# An antibody against a Phyllobacterium DUF982 protein

The binder covers a patch of the target where two helices lie beside a short strand and nearby loops, mixing charged side chains with aromatic and other hydrophobic ones. The target is a DUF982 domain-containing protein from Phyllobacterium, possibly just one domain of it, and the binder is an antibody Fv. All structures are predicted, and every verdict on binding is computed from their interfaces rather than measured.

Target sequence: MRDLPFPYVTIETEQLGGTRNISSVEEAADFLEMYWPIKKGEKFVEAKQACIEALEGKIMCTAARSAFIEAAKEADIYVAEKRL

Starting design: VH: EVQLVESGPALVKPTQTLTLTCSFSGFSLDKNKHPISWIRQPPGKALEWLALINRFPDGDYITYSSSLKTRLTISKDTSKSQVVLTMTNMDPVDTATYYCARIDPFTKTLVSAIGLWGRGTLVTVSS VL: QPVLTQPPSASGTPGQRVTISCSGSSSNIGINSVSWYQQVPGTAPKLLIYGNNKRASGVPDRFSGSKSATSASLAISGLQSEDEADYYCAARDDSLRAYAVFGGGTKLTVL

In silico complex, binder last:
């Protein structure tokens, strides 16, 4: 269904007590664009660019996943990840 | 060709609950992978975003306008392939044209915008 | 009150260039991309510009957008009578947690 699947990454969401598993580059891109919290630093910018490049076929989906994890940690919403 | 069609009552009395539906023409809700949003426009006034719902494998993701969130519920009615908006405690100031819309991604720059609008449905709140 | 500020009206003659401004803040235009919508009276809005300066499908290249700091601008060159409409800017607002906040709209009259 979603493009460029990867082992899930669990993040906190704005919904009270909510978490969500992100399991593709397309899903990660959606969150970075539409639902990301105010804390947007260097890792946020790098993750958006990595998702673009992965969708263009320039880098591996696992590289975009790694960038997304770092952005989630930067924003204090990282919870867990499925081990590779 | 994909079209969004709003339906619901044209007239609502103050304090009543408004229920609006958004139907898809040209494809089913199950095939839609883009967020669906509701926006309203009081006569002669600016557009106001109300809510959105996005389908994820892990379940729907829903956000609401913070000023109206206690009055709004957005959901999917999968049996009818529709997105439903409910707004409680209607008041004359809520008189507006209500639009159903689809949010489109633009992946080359990783941005989104409201790419497809329904034609809108006017709801008048009056005693 | 609309979160983004636009002039309430603008005008031009056929063939001229018109610009419409949109003023926001660091919580919306300053950190998020701008989109522009055209609304012909009695119809639904339609997307003109996304990502600050990208035209939506089917939009003529005489429409252009730009962004600087917390402000945005829509330019229409080669003005035509069919461009007479209301124009709205929009952006995500992170402080309000709103997918979109809109300007008050600009009524463009083609003289």
């Amino acid at each position: 269904m979603r493009d460029l699947p990867f082992p899930y990454v669990t993040i906190e969401t704005e919904q009270l007590g909510g978490t969500r598993n992100i399991s593709s580059v397309e899903e990660a891109a959606d969150f970075l664009e539409m639902y990301w919290p105010i804390k947007k630093g260097e890792k946020f910018v790098e993750a958006k660019q990595a998702c673009i490049e992965a969708l263009e076929g320039k880098i591996m989906c696992t590289a975009a996943r790694s960038a997304f994890i770092e952005a989630a940690k930067e924003a204090d919403i990282y919870v867990a990840e499925k081990r590779l | 060709e994909v079209q969004l069609v709003e339906s619901g009552p044209a007239l609502v009395k103050p304090t009543q609950t408004l229920t609006l539906t958004c139907s898809f023409s040209g494809f089913s809700l199950d095939k839609n992978k883009h967020p669906i949003s509701w926006i309203r426009q009081p006569p002669g006034k600016a557009l106001e975003w109300l809510a959105l719902i996005n389908r994820f494998p892990d379940g729907d993701y829903i956000t609401y306008s913070s000023s109206l969130k206690t009055r709004l519920t957005i959901s999917k009615d999968t049996s009818k392939s529709q997105v439903v908006l409910t707004m409680t405690n209607m008041d004359p100031v809520d008189t507006a044209t209500y639009y159903c819309a689809r949010i489109d991604p633009f992946t080359k720059t990783l941005v989104s915008a409201i790419g497809l609008w329904g034609r809108g449905t006017l709801v008048t709140v009056s005693s | 009150q609309p979160v983004l500020t636009q002039p309430p009206s603008a005008s031009g003659t056929p063939g001229q260039r018109v610009t419409i401004s949109c003023s926001g803040s660091s919580s919306n235009i300053g950190i998020n991309s701008v989109s522009w919508y055209q609304q012909v009276p009695g119809t639904a809005p339609k997307l003109l510009i996304y990502g600050n300066n990208k035209r939506a499908s089917g939009v003529p290249d005489r429409f252009s957008g730009s962004k600087s700091a917390t402000s945005a601008s829509l330019a229409i060159s080669g003005l035509q009578s069919e461009d007479e409409a209301d124009y709205y800017c929009a952006a995500r607002d992170d402080s309000l947690r709103a997918y979109a906040v809109f300007g008050g709209g600009t009524k463009l009259t083609v003289l």

Binder residues carry H: or L: for the heavy or light chain, and target residues have no prefix. Numbering is sequential along each chain.

## The helical face and its rim

Does H:K33->R raise predicted binding over the starting design? The lysine, in CDR-H1, forms a salt bridge with E26.

It does, and this candidate becomes the best design so far. The arginine rests against E26, and L:R92 gains contact with W36. Arginine's broad, charged tip may suit this acidic stretch of helix, although the original salt bridge is no longer seen.

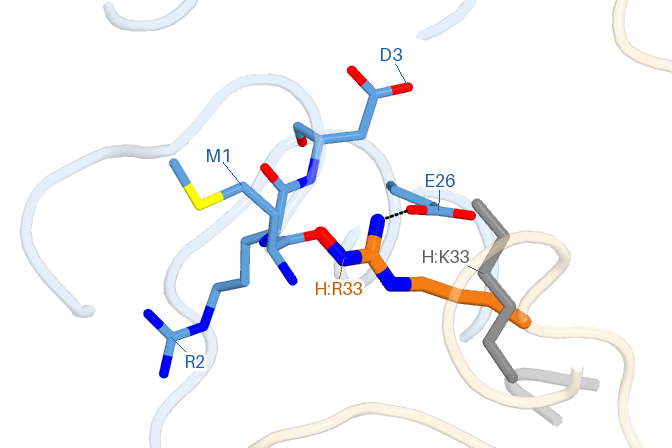
H:K33->R is shown near R2 and E26, with the old side chain gray, the new one orange and target residues blue. Throughout, dashed lines are the polar contacts of just the one model drawn; the description keeps to bonds found in a majority of the models.

What does H:N54->Y / L:R92->P do to predicted binding? H:N54, in CDR-H2, currently hydrogen-bonds to D30. L:R92, in CDR-L3, lies against M34, Y35 and W36 and bonds to the backbone of M34 and W36, close to the like-charged K40.

It impairs binding severely, and the model cannot place the antibody reliably. Tyrosine may crowd the site, or proline may distort its loop and forfeit the arginine's bonds.

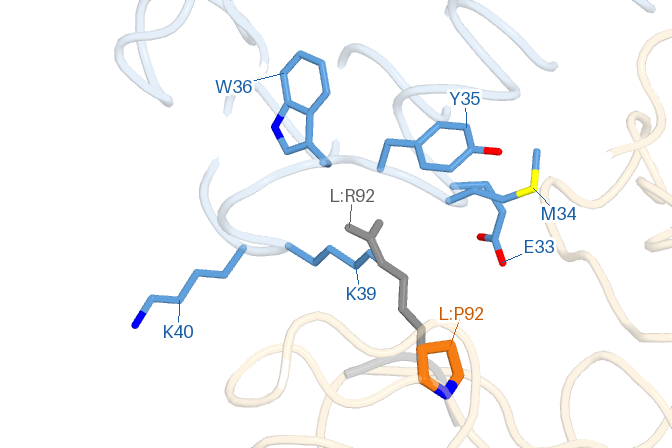
L:R92->P is shown near M34, Y35, W36 and K40.

Is the modelled effect of H:R33->W / L:R92->L on affinity enhancing, neutral or detrimental? H:R33 leans on E26, while L:R92 grips the stretch from M34 to W36.

Detrimental. The tryptophan meets R2 instead of E26, and the leucine keeps only M34. Neither mutation is isolated, but leucine's inability to make side-chain hydrogen bonds is a plausible cost.

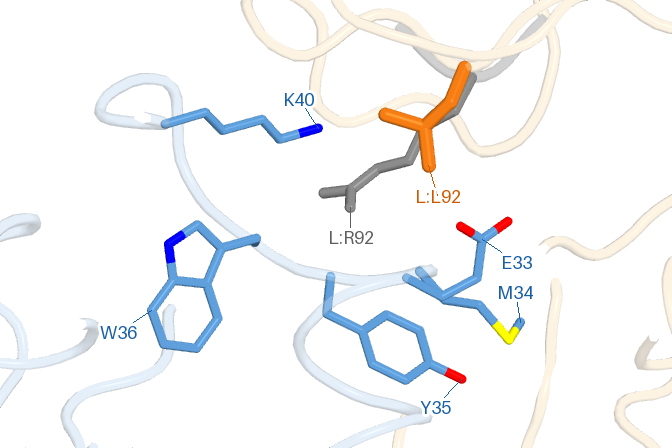
L:R92->L is shown near M34, Y35 and W36.

Does predicted binding get worse or better with H:R33->K / H:F56->E? H:R33 touches E26, and H:F56, in CDR-H2, lies across E27 and D30.

Much worse, most likely, with no dependable binding pose. The starting design docked with lysine at H:33, so suspicion falls on the glutamate, which replaces an aromatic ring with negative charge beside two acidic residues.

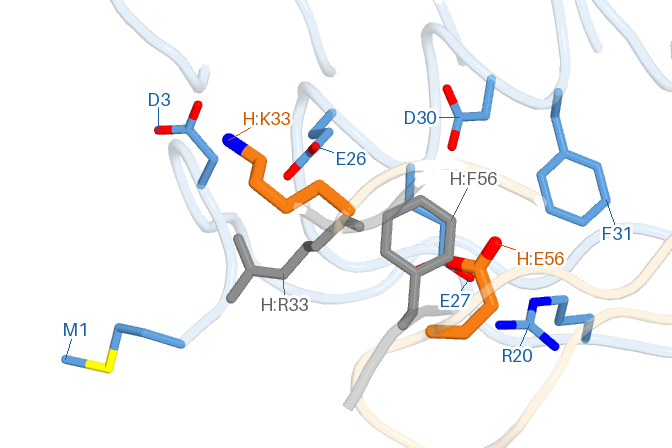
H:R33->K / H:F56->E is laid onto the earlier design's pose, near E26, E27, D30 and F31.

Would H:N54->S / L:R92->Q be expected to bind more weakly or more strongly than the best design so far? H:N54 bonds to D30, and L:R92 holds the target backbone near the positive K40.

More strongly, most likely, and both mutations are carried forward. The serine nestles against Y35 and hydrogen-bonds to it. The glutamine bonds to K39 and to both the side chain and backbone of E33, while L:N32 switches from K40 to K39. A neutral amide probably suits these mixed charges, though the serine may share the credit.

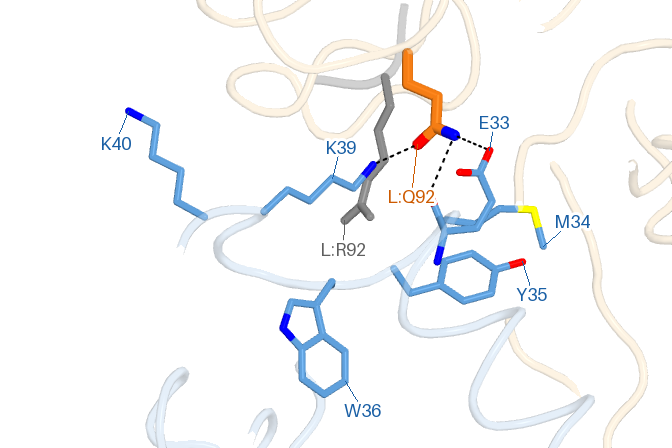
L:R92->Q is shown near E33, M34, K39 and K40.

## The strand, the loops and the aromatic patch

Does H:D60->E / L:R97->L raise predicted binding? H:D60, in CDR-H2, bonds through its backbone to R20 on the target's strand. L:R97, in CDR-L3, forms a salt bridge with E14.

It doesn't; it lowers it sharply. The glutamate keeps the backbone bond, but the leucine finds no lasting partner. H:F56 also trades D30 for R20, and H:T63 leaves Y35. Either the missing salt bridge or a disturbed CDR-H2 could be responsible.

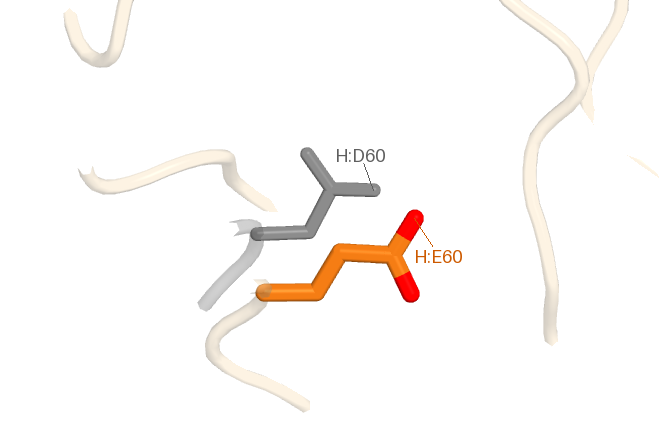
H:D60->E is shown with no target residue close enough to be drawn.

How does H:Y61->R / H:S112->Q affect modelled binding? H:Y61, in CDR-H2, sits among T13, Q15, R20, F31 and Y35. H:S112, in CDR-H3, bonds to E33 through both backbone and side chain.

It impairs binding greatly, leaving the pose uncertain. Arginine would bring positive charge next to R20 in a partly aromatic pocket, and glutamine may be too long for the serine's close bonds. Either could be enough.

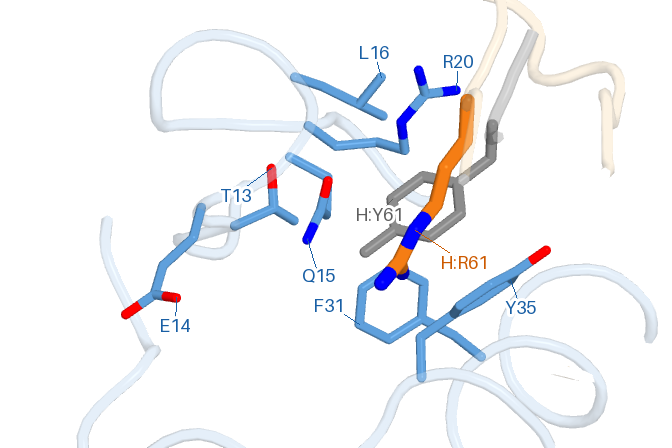
H:Y61->R is shown near T13, Q15, R20, F31 and Y35.

How would you classify the predicted effect of H:D58->L / L:Q92->H on affinity? H:D58, in CDR-H2, contacts R20 and N21 and bonds to the N21 backbone. L:Q92 links E33 and K39.

Strongly detrimental. The leucine only grazes N21, and the histidine keeps the bonds to E33 but loses K39. H:F56 also loses D30. Each mutation removes a polar link, so both may contribute.

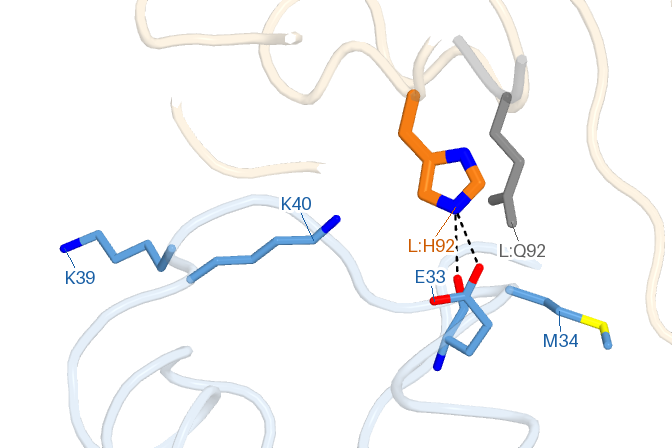
L:Q92->H is shown near E33, M34, K39 and K40.

Is binding predicted to get worse or better with L:Q92->R / L:R97->K? L:Q92 bonds to E33 and K39, and L:R97 pairs with E14.

Worse, most likely. The lysine preserves the salt bridge to E14. The arginine gives up E33 for the M34 backbone and sits against the like-charged K39, which L:D94 stops touching. That repulsion seems the likelier cause.

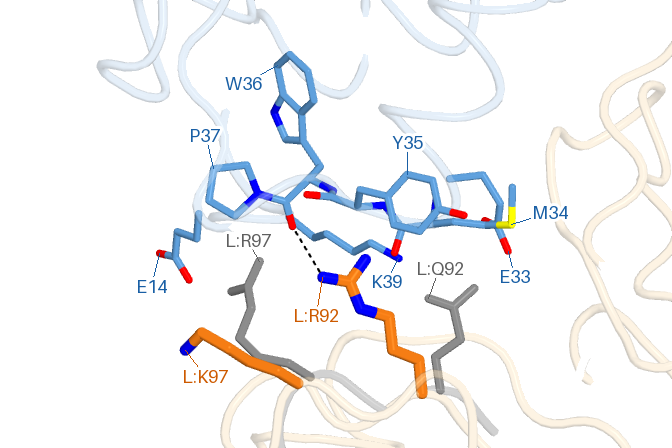
L:Q92->R / L:R97->K is shown near E14, E33, M34 and K39.

Would H:G59->L / H:T109->V bind more weakly or more strongly in the model? H:G59, in CDR-H2, makes a backbone bond to R20, and H:T109, in CDR-H3, just brushes I52.

Far more weakly, most likely. The valine remains marginal, and the leucine keeps the backbone bond while adding contact with R20. However, H:P57 loses E27, and H:D58 loses both R20 and its bond to N21. This turn may need glycine's flexibility, although the mutation was not tried alone.

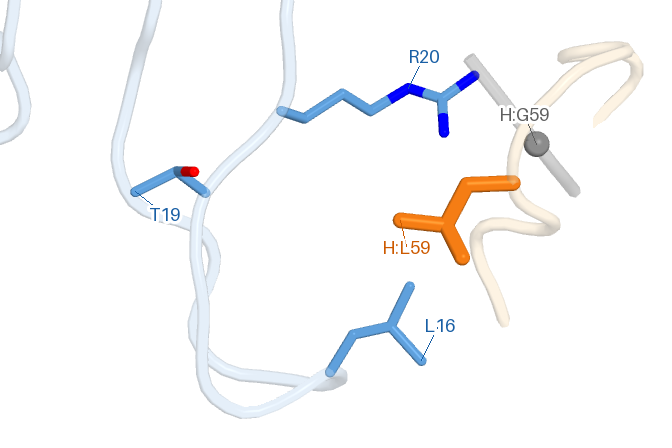
H:G59->L is shown near L16, T19 and R20.

Does H:L52->F raise predicted binding? The leucine, in CDR-H2, rests against Y35.

It doesn't; it lowers it a great deal. The phenylalanine still meets Y35, but H:F56 loses D30, H:D58 loses R20 and H:Y61 loses T13. The larger ring probably nudges the rest of the loop out of position.

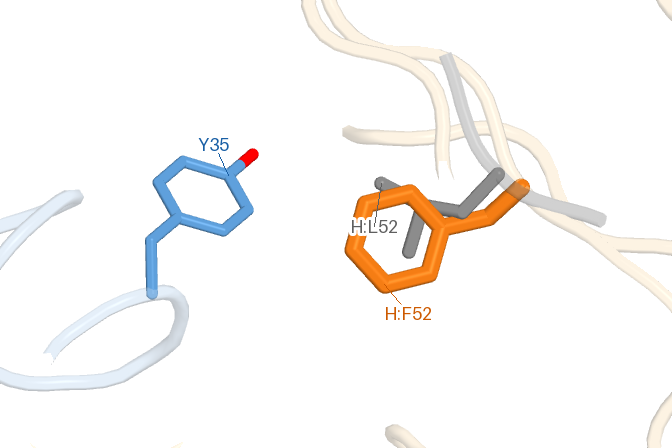
H:L52->F is shown beside Y35.

## Around the footprint and along the helices

What does L:I31->S / L:R97->L do to computed binding? L:I31, in CDR-L1, has no consistent target contact, and L:R97 forms its salt bridge with E14.

It leaves binding about unchanged, so neither mutation is kept. The serine skims K39 and K40, and the leucine lies against E14. H:L110 gains a backbone bond to K48, and L:D94 bonds to the K39 backbone. The salt bridge therefore looks dispensable, which points to H:D60->E in the earlier pairing, unless the serine compensates here.

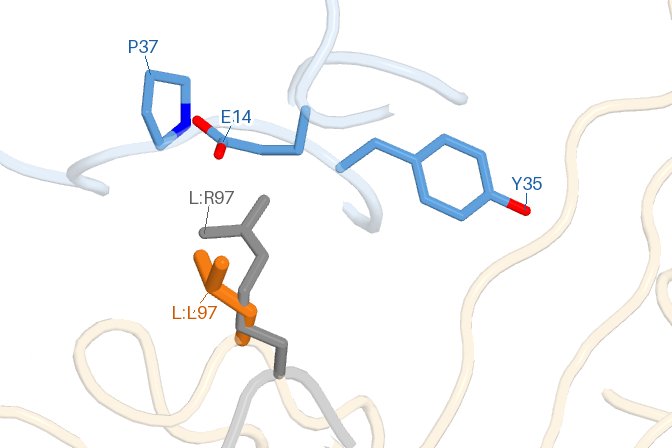
L:R97->L is shown near E14, Y35 and P37.

Is H:R33->Y / H:L52->Y predicted to be enhancing, neutral or detrimental? H:R33 now touches E26 and forms a salt bridge with D30, while H:L52 contacts Y35.

Highly detrimental, and no trustworthy pose emerges. Tyrosine at H:33 cannot form the salt bridge. At H:52 it probably repeats the crowding inferred for phenylalanine.

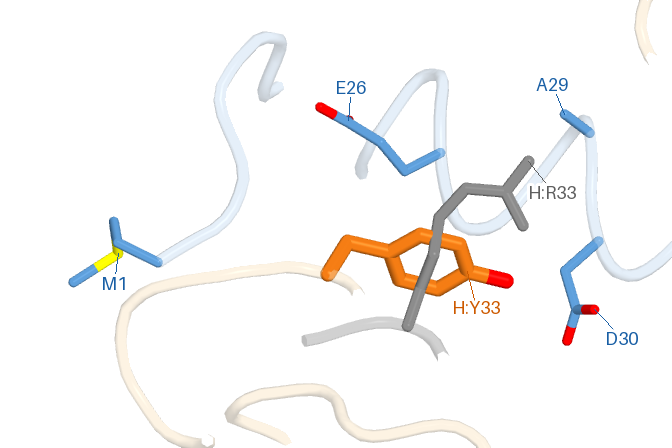
H:R33->Y is shown near E26, A29 and D30.

Does modelled binding get worse or better with H:S54->P / H:L110->V? H:S54 bonds to Y35, and H:L110, in CDR-H3, fits between the helices against A29, K48 and I52.

Much worse, most likely; the model does not settle on a binding mode. Proline removes the hydroxyl and constrains the backbone, while the shorter valine may not reach into the groove. Their effects cannot be separated.

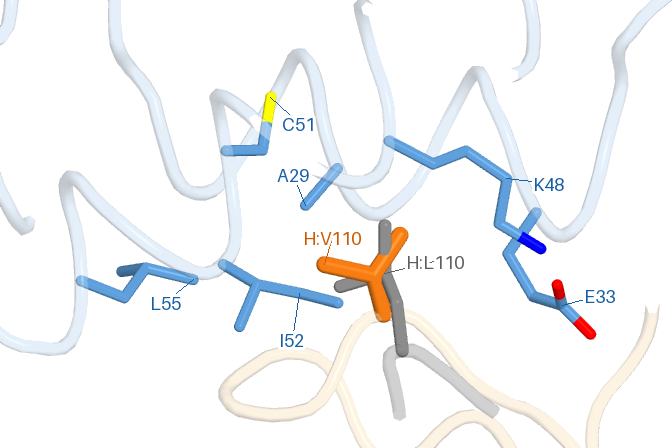
H:L110->V is shown near A29, K48 and I52.

Would H:P105->L / L:R97->K be expected to bind more weakly or more strongly than the best design so far? H:P105, in CDR-H3, makes no regular contact with the target, and L:R97 pairs with E14.

More strongly, most likely, and both mutations are kept. The leucine reaches E33, the lysine lies along E14 and retains the salt bridge, and H:L110 gains a backbone bond to K48. Added contact on the helix may explain the gain, though neither mutation was tested alone.

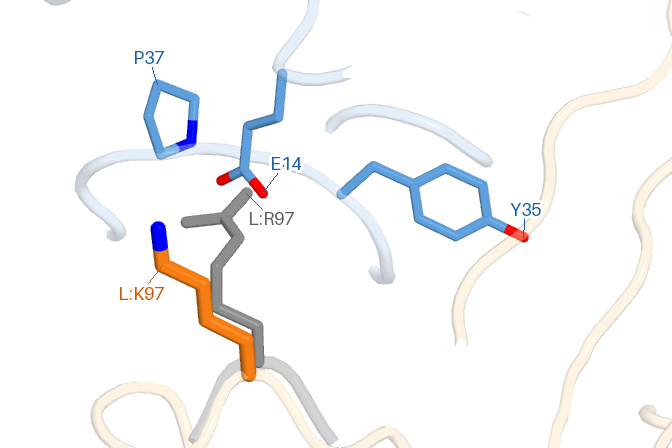
L:R97->K is shown near E14, Y35 and P37.

## What the target wants from a binder

The overall best design carries H:K33->R / H:N54->S / H:P105->L / L:R92->Q / L:R97->K. It is predicted to bind far better than the starting design, with a confidently modelled interface.

Final design: VH: EVQLVESGPALVKPTQTLTLTCSFSGFSLDKNRHPISWIRQPPGKALEWLALISRFPDGDYITYSSSLKTRLTISKDTSKSQVVLTMTNMDPVDTATYYCARIDLFTKTLVSAIGLWGRGTLVTVSS VL: QPVLTQPPSASGTPGQRVTISCSGSSSNIGINSVSWYQQVPGTAPKLLIYGNNKRASGVPDRFSGSKSATSASLAISGLQSEDEADYYCAAQDDSLKAYAVFGGGTKLTVL

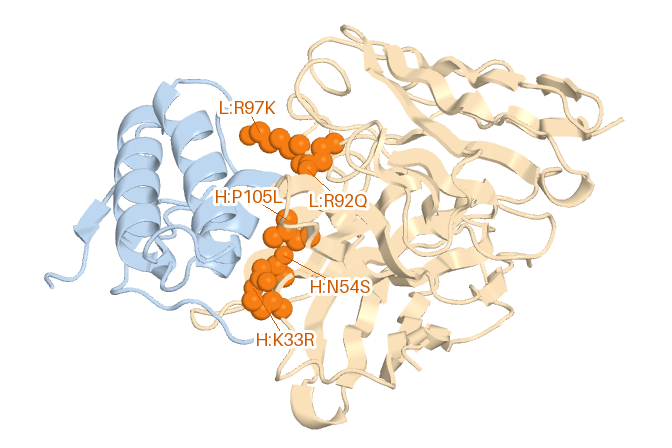
The whole final complex is shown with the target pale blue, the binder pale orange and the side chains that differ from the start as orange spheres.

The predictions favor an interface carried largely by CDR-H2. Around F31 and Y35, they prefer aromatic rings at H:56 and H:61, leucine at H:52 and a small polar serine at H:54. Along R20 and N21, they favor keeping H:D58, H:G59 and H:D60.

On the helices, the preferred pattern is arginine at H:33 facing E26 and D30, leucine at H:110 in the groove, and leucine and serine at H:105 and H:112 against E33. Neutral glutamine at L:92 links E33 to K39. Lysine at L:97 pairs with E14, though charge there appears optional.

The predictions argue most directly against a bulky ring at H:52. Paired mutations also suggest avoiding negative charge at H:56, positive charge at H:61 or L:92, proline at H:54 or L:92, and larger side chains from H:58 to H:60.